# Varying a nanobody against a thioredoxin-like protein

The target is a thioredoxin-like fold domain-containing protein from Coriobacteriia. The site is a mostly helical surface that combines a small hydrophobic area, an arginine and a cluster of acidic side chains.

Target sequence: MEIEYITRAGCPSCEAYRRAVIEPLSEEYPGRVRVHRAWDGFMERLNNAERITRVPMVVVTDGGREVMRLLEMPTLERLEDILEPA

Starting nanobody: QVQLVESGGGLVQAGGSLRLSCGASGTTSGITIMGWYRQASGKQRELVASIGRRGGTKYADSVKGRFTISRDNAKNTVYLQMNSLKPEDTAVYYCKAVVYYRGQVYDYWGQGTQVTVSS

Predicted starting complex, target first:
């Protein structure tokens, strides 16, 4: 399983979460955590990204397929458990 | 609230070693990463090393191969083993803990410990 973090420019809470949760997670699980930007300028113009209703967002994938979408920002421990179910 | 207490700083000759410790107390369950920063006189504080809950580490290029960060989760303590010390390592070393709690991020800093490396 992999973690996909959807963020945007100019978002202090996105950067805070990235620093506190996503960056540590990425160091613990190299190659299993990816950071994606929503379209730059999207928040100022409506376009095809209307299906993205919230930023920041965490998506869990398995083999490239979305298996879960987390709108409430998970704790580091929650993401660790997702990546290492044992 | 998290309280951080550093120890282990001091004066050492170039080529020598020091081991810094940082103990965390208080509400420590939300700590996501701990690390060491340093600030030399007249400079900005810079990352030296950080360590995650499961042992993932990050180092500044200037200390790779010489410094080792480790963590004792049972004691909520991080250590910085500093070997092959150089005069440019002279700085105040600060422990930092990052906490994620109830959707909020908090940074906690220790008071700092002086490391002085002489020739």
């Amino acid at each position: 399983m992999e973690i996909e973090y959807i963020t945007r420019a100019g978002c202090p809470s996105c950067e805070a979460y990235r620093r506190a949760v996503i960056e540590p997670l990425s160091e613990e699980y190299p190659g299993r955590v990816r950071v994606h930007r929503a379209w730059d300028g999207f928040m100022e113009r409506l376009n095809n990204a209307e299906r993205i209703t919230r930023v920041p967002m965490v998506v869990v994938t398995d083999g490239g397929r979305e298996v879960m979408r987390l709108l409430e920002m998970p704790t580091l421990e929650r993401l660790e458990d997702i990546l290492e179910p044992a | 609230q998290v309280q951080l207490v550093e120890s282990g700083g001091g004066l050492v000759q170039a080529g020598g070693s020091l081991r810094l410790s940082c103990g965390a107390s208080g509400t420590t369950s939300g700590i996501t990463i701990m690390g060491w920063y340093r600030q030399a006189s007249g400079k900005q504080r810079e990352l030296v090393a950080s360590i995650g809950r499961r042992g993932g580490t990050k180092y500044a290029d200037s200390v790779k191969g010489r410094f080792t960060i480790s963590r004792d989760n049972a004691k909520n303590t991080v250590y910085l083993q500093m070997n092959s010390l150089k005069p440019e390592d002279t700085a105040v070393y600060y422990c930092k803990a990052v906490v994620y709690y109830r959707g909020q991020v908090y940074d906690y800093w220790g008071q700092g410990t002086q490391v002085t490396v002489s020739s």

Residues are numbered sequentially along each chain, without an antibody numbering scheme. All structures and binding changes here are computed, not measured. Each trial mutates the reference, the best design so far, and is compared with it.

## The binding loops and the helical face

The first trial changes Val98 to Leu in CDR3, and the variant is predicted to bind worse. Valine rests against target Ala20, whereas the leucine variant has no reliable pose. The longer side chain may be hard to fit in these surroundings, and the starting design remains the reference.

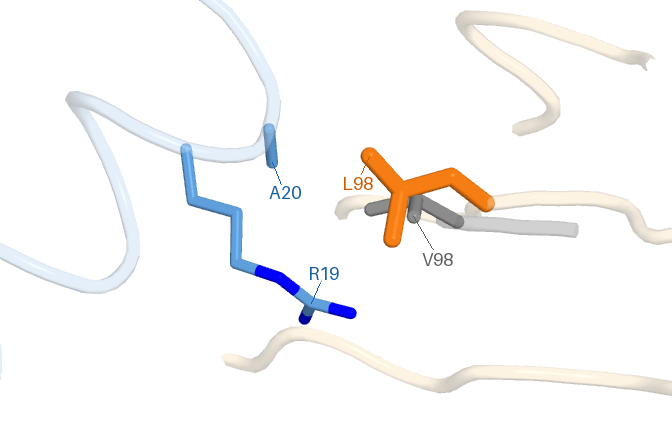
Val98 to Leu near target Arg19 and Ala20, with the old side chain gray, the new one orange and target residues blue. Dashes in these pictures mark polar contacts in a single prediction; the text counts only contacts that most of the models share.

With Gly56 to Arg in CDR2 and Asp107 to Glu in CDR3, the nanobody's predicted hold loosens. Gly56 only grazes target Glu27 and Glu28, while Asp107 forms a salt bridge with target Arg19. Both new charges look suitable, yet no dependable pose emerges, and either mutation could be responsible.

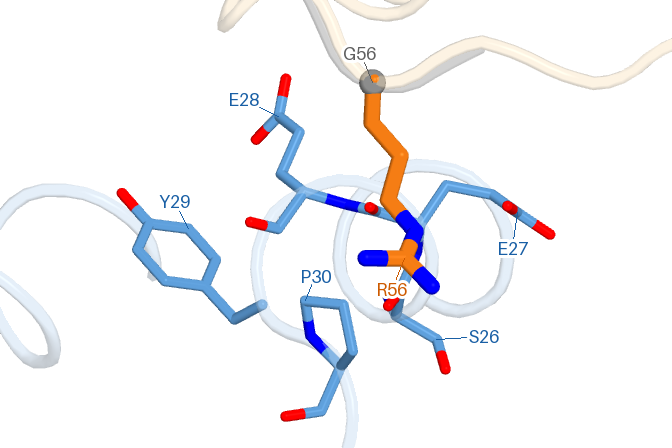
Gly56 to Arg, laid onto the earlier design's pose, beside target residues Ser26 to Pro30.

In the variant with Thr32 to Trp in CDR1 and Gly52 to Lys in CDR2, predicted binding is weaker than in the reference. Thr32 hydrogen-bonds to the backbone of target Ala20 and lies against Ala20 and Leu76; Gly52 skims target Glu28. The variant's placement is uncertain, but losing the threonine hydroxyl or crowding either position could explain the result.

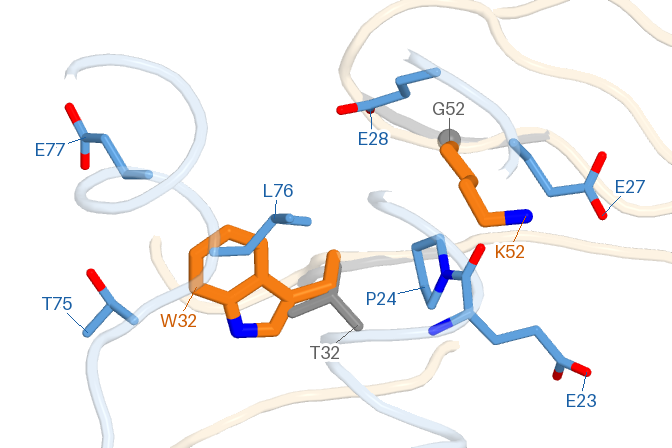
Thr32 to Trp and Gly52 to Lys, laid onto the earlier design's pose, near target Pro24, Glu28 and Leu76.

When Gly56 to Asp and Asp107 to Glu are modeled together, the complex is destabilized, and its geometry is unresolved. Asp56 would bring negative charge toward target Glu27 and Glu28, and the longer Glu107 might misalign the bridge to target Arg19. Glu107 appears in both pairs but never alone, so it remains only a suspect.

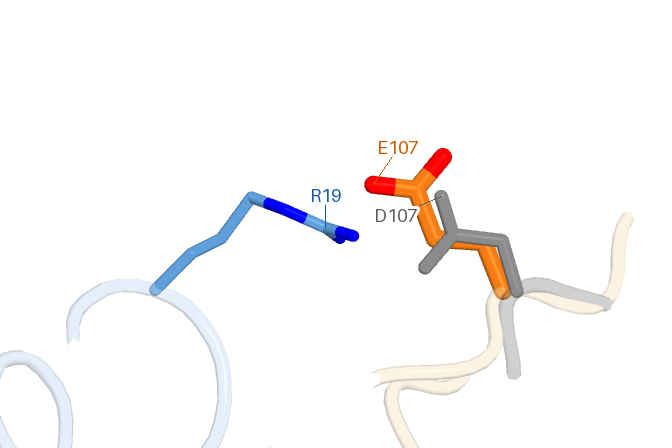
Asp107 to Glu, laid onto the earlier design's pose, with target Arg19.

## CDR2 and the acidic patch

Carrying Ile33 to Tyr in CDR1 and Arg54 to Leu in CDR2, the modeled complex appears less stable than the reference. Ile33 sits against target Pro24. Arg54 forms salt bridges with target Glu80 and Glu84, and its backbone hydrogen-bonds to target Glu28. Leucine cannot pair with acids and tyrosine adds bulk, though neither effect can be confirmed without a trustworthy pose.

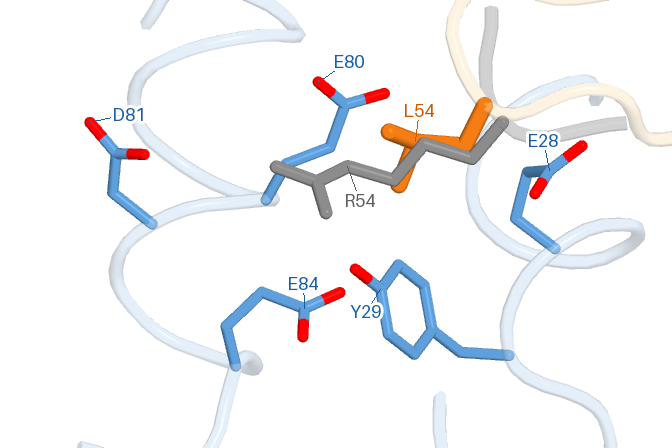
Arg54 to Leu among target Glu28, Tyr29, Glu80, Asp81 and Glu84.

According to the structural model, Arg53 to Lys decreases binding. This CDR2 arginine lies against target Leu76, forms a salt bridge with Glu80 and makes a backbone hydrogen bond to Glu28. Lysine keeps the charge but yields no clear pose, suggesting that arginine's reach and flat guanidinium group matter too.

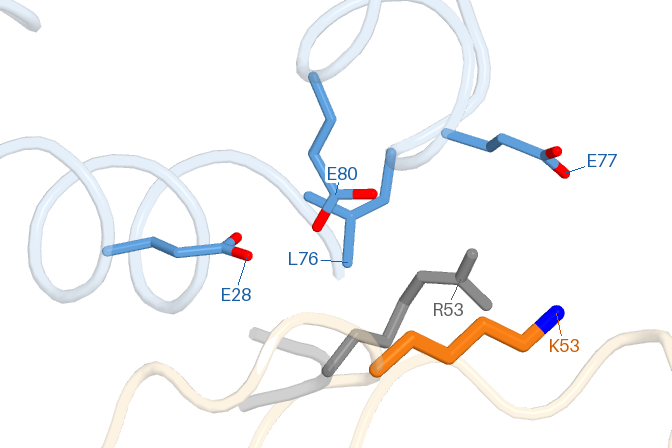
Arg53 to Lys near target Glu28, Leu76, Glu77 and Glu80.

For the Arg54 to Pro variant, the predicted interface binds worse and cannot be placed with confidence. Proline lacks the charge that pairs with target Glu80 and Glu84. It also has no backbone NH and restricts the loop's shape, which may disrupt the hydrogen bond to target Glu28.

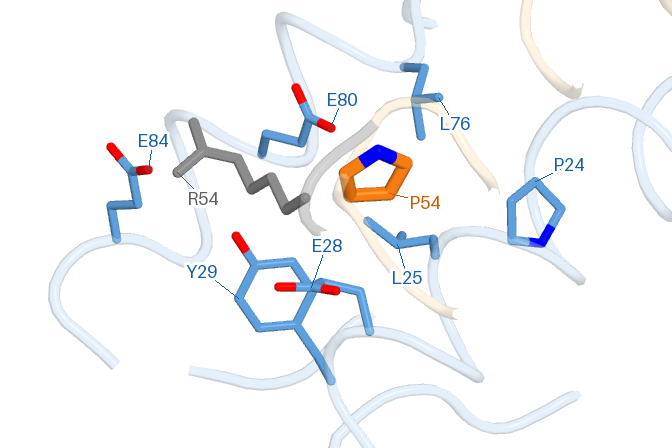
Arg54 to Pro with target residues including Glu28, Tyr29, Glu80 and Glu84.

## Charged contacts on either side of the site

With Lys96 to Trp and Asp107 to Ser, both in CDR3, the computed hold loosens. Lys96 sits near the like-charged target Arg19, so replacing it could relieve repulsion. However, serine gives up the salt bridge to that same arginine, and tryptophan needs much more room. The variant finds no convincing pose, and these effects cannot be separated.

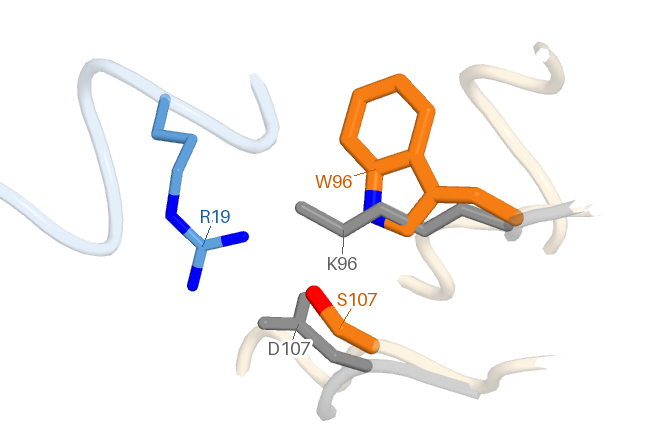
Lys96 to Trp and Asp107 to Ser, laid onto the earlier design's pose, with target Arg19.

In the variant with Gly52 to Ala and Arg53 to Leu, binding is predicted to be weaker than in the reference. Leucine might still touch target Leu76 but cannot form arginine's bridge to Glu80. The methyl added at position 52, near target Glu28, could also contribute, and the uncertain pose leaves the question open.

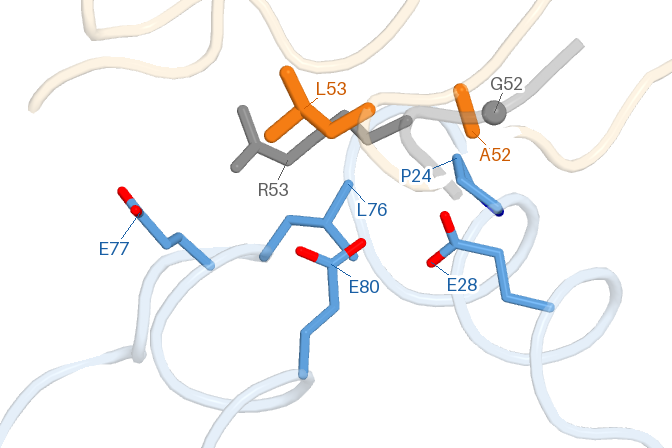
Gly52 to Ala and Arg53 to Leu near target Pro24, Glu28, Leu76 and Glu80.

## Around target Ala20 and Glu28

When Val105 to Ala is modeled in CDR3, the complex is stabilized. Valine contacts target Ala16 and Ala20, while alanine keeps only Ala16. Meanwhile the nanobody's Tyr100 gains contact with both alanines and leaves target Thr75. The smaller side chain seems to let this aromatic ring settle against the helix. The variant becomes the reference.

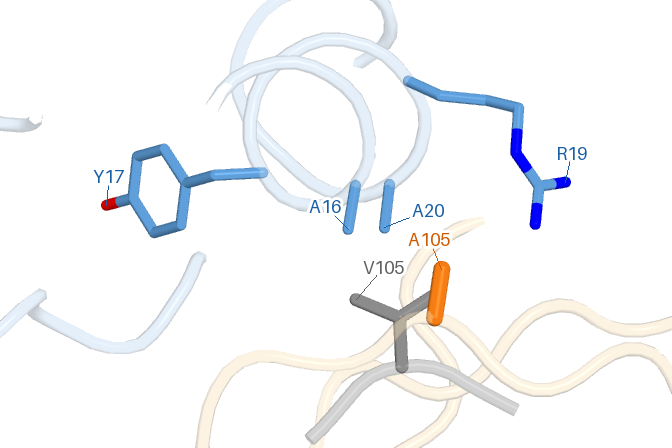
Val105 to Ala beside target Ala16, Tyr17, Arg19 and Ala20.

Carrying Arg53 to Ala, the predicted complex appears less stable than the new reference, where Arg53 forms salt bridges with target Glu77 and Glu80 and rests on Leu76. Alanine offers neither charge nor reach, and no reliable pose results. Together with the lysine and leucine trials, this points to a preference for arginine itself.

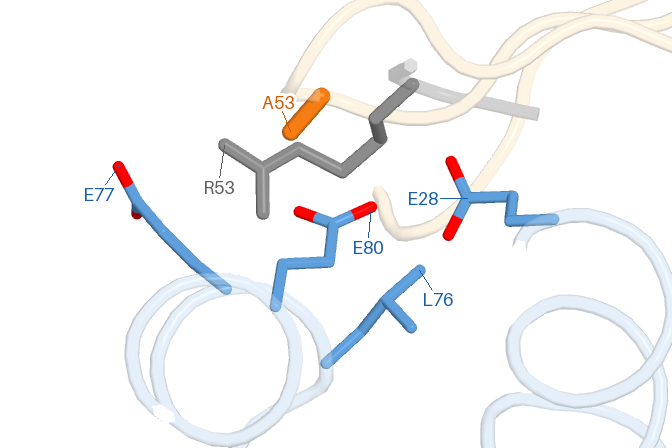
Arg53 to Ala near target Glu28, Leu76, Glu77 and Glu80.

According to the structural model, Val98 to Gln greatly decreases binding. Valine gives target Ala20 a nonpolar partner, whereas glutamine would bring an amide that may be buried without hydrogen bonds. That explanation is tentative, since the variant's position on the target is unclear.

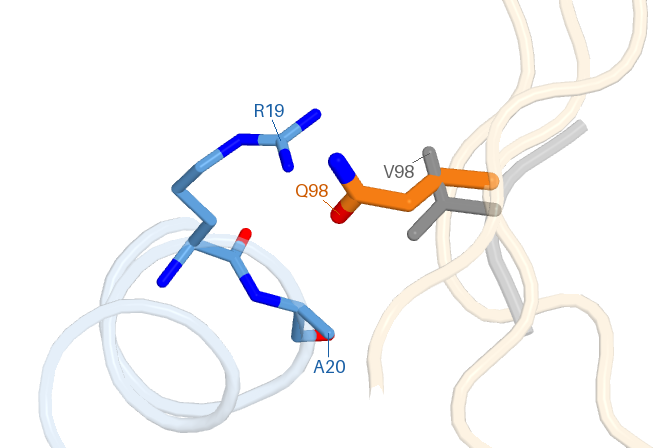
Val98 to Gln beside target Arg19 and Ala20.

For the variant with Gly56 to Ala and Val98 to Leu, the interface is predicted to bind far better. Ala56 presses against target Glu28, which glycine only brushes, and Leu98 contacts target Arg19 as well as Ala20. These added contacts seem to outweigh the loss of Ile33's contact with target Pro24 and Arg53's bridge to target Glu77.

Leu98 alone scores against the starting design as a predicted loss, so context probably matters: Ala105 may make room for it, or Ala56 may supply much of the gain. Neither mutation can take sole credit, and both enter the reference.

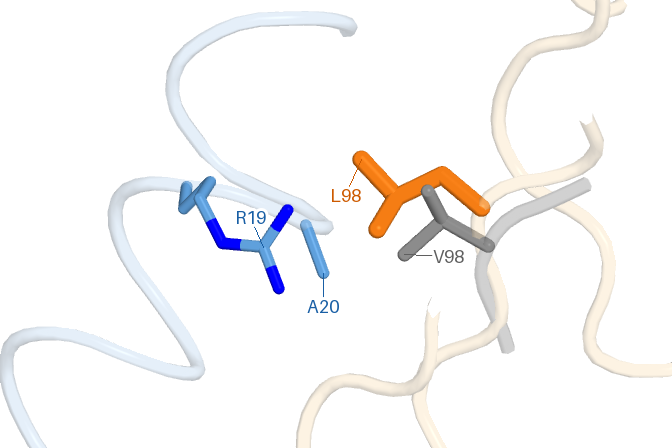
Val98 to Leu beside target Arg19 and Ala20.

## CDR1 and the flanks of the interface

With Thr28 to Ile and Ile33 to Leu, both in CDR1, the predicted hold tightens. The nanobody's position 28 has no persistent target contact before or after. Position 33 goes from grazing target Glu27 to grazing Pro24, and the nanobody's Lys58 loses its packing and salt bridge with target Glu27. These contacts do not explain the gain. Both mutations are carried forward.

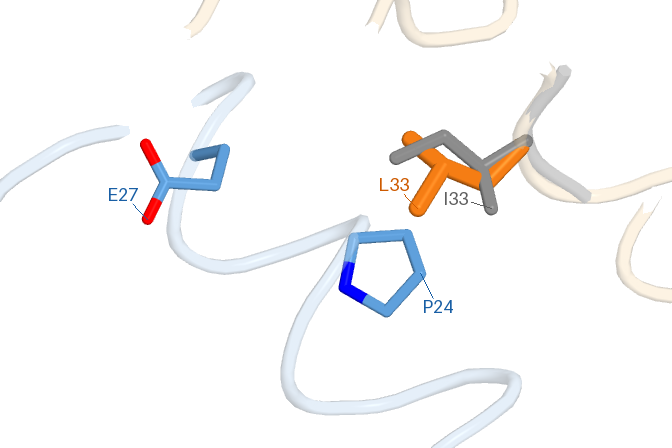
Ile33 to Leu near target Pro24 and Glu27.

In the variant with Arg54 to Tyr and Tyr100 to Trp, predicted binding is far weaker than in the reference. Tyr54 keeps the backbone hydrogen bond to target Glu28, touches Tyr29 and hydrogen-bonds to Glu80, but arginine's salt bridges to Glu80, Asp81 and Glu84 disappear. The neighboring Arg53 also loses its backbone bond to Glu28. Trp100 keeps tyrosine's packing and adds target Met73. The lost charge pairing is the likelier cause, although neither mutation is tested alone.

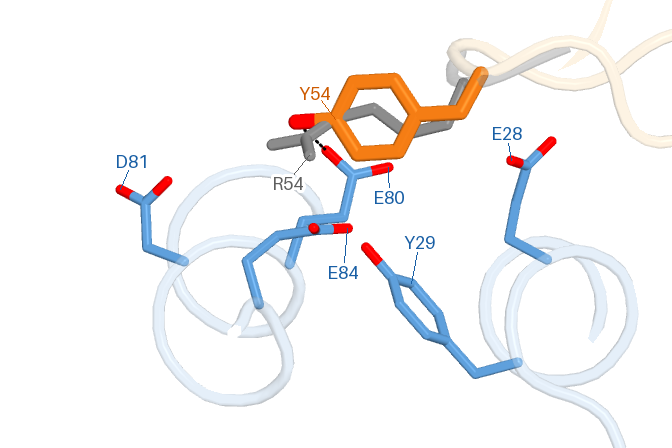
Arg54 to Tyr among target Glu28, Tyr29, Glu80, Asp81 and Glu84.

When Asp107 to Lys is modeled, the complex is strongly destabilized and has no dependable pose. Aspartate forms a salt bridge with target Arg19. Lysine would turn that attraction into repulsion where the nanobody's Lys96 already places a positive charge, which plausibly accounts for the large drop.

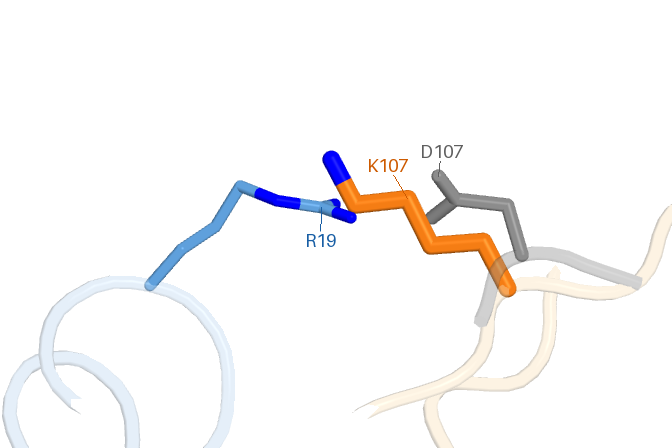
Asp107 to Lys, laid onto the earlier design's pose, with target Arg19.

## What this target wants

The best design overall carries Thr28 to Ile, Ile33 to Leu, Gly56 to Ala, Val98 to Leu and Val105 to Ala. It is predicted to bind far better than the start, with moderate confidence in the modeled interface.

Final nanobody: QVQLVESGGGLVQAGGSLRLSCGASGTISGITLMGWYRQASGKQRELVASIGRRGATKYADSVKGRFTISRDNAKNTVYLQMNSLKPEDTAVYYCKALVYYRGQAYDYWGQGTQVTVSS

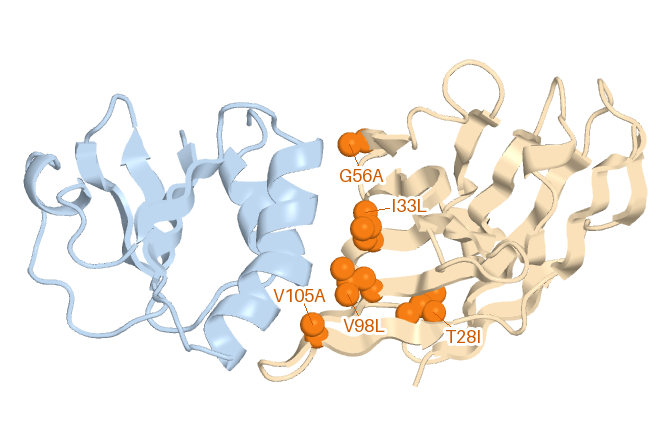
The final complex, with the target pale blue, the nanobody pale orange and side chains that differ from the start as orange spheres.

The predictions favor charged anchors on either side of a closely fitted nonpolar center. On one side, the nanobody's Arg53 and Arg54 face the target's acidic patch around Glu80, Asp81 and Glu84, while their backbones bond to target Glu28. On the other, the nanobody's Asp107 pairs with target Arg19.

Between them, target Ala16, Tyr17, Ala20 and Val21 suit the nanobody's aromatic Tyr100, with a small Ala105 nearby. The nanobody's Thr32 supplies a compact hydrogen-bond donor to the backbone of target Ala20. Position 98 suits an aliphatic side chain, with leucine favored only in the company of Ala56 and Ala105. Ile28 and Leu33 are favored as a pair, for no evident structural reason.

The predictions argue against replacing either CDR2 arginine, even with lysine at position 53, and against glutamine at 98 or a positive charge at 107. Bulk at 32 or 52, charge at 56 and glutamate or serine at 107 also warrant caution, though that evidence comes only from paired mutations.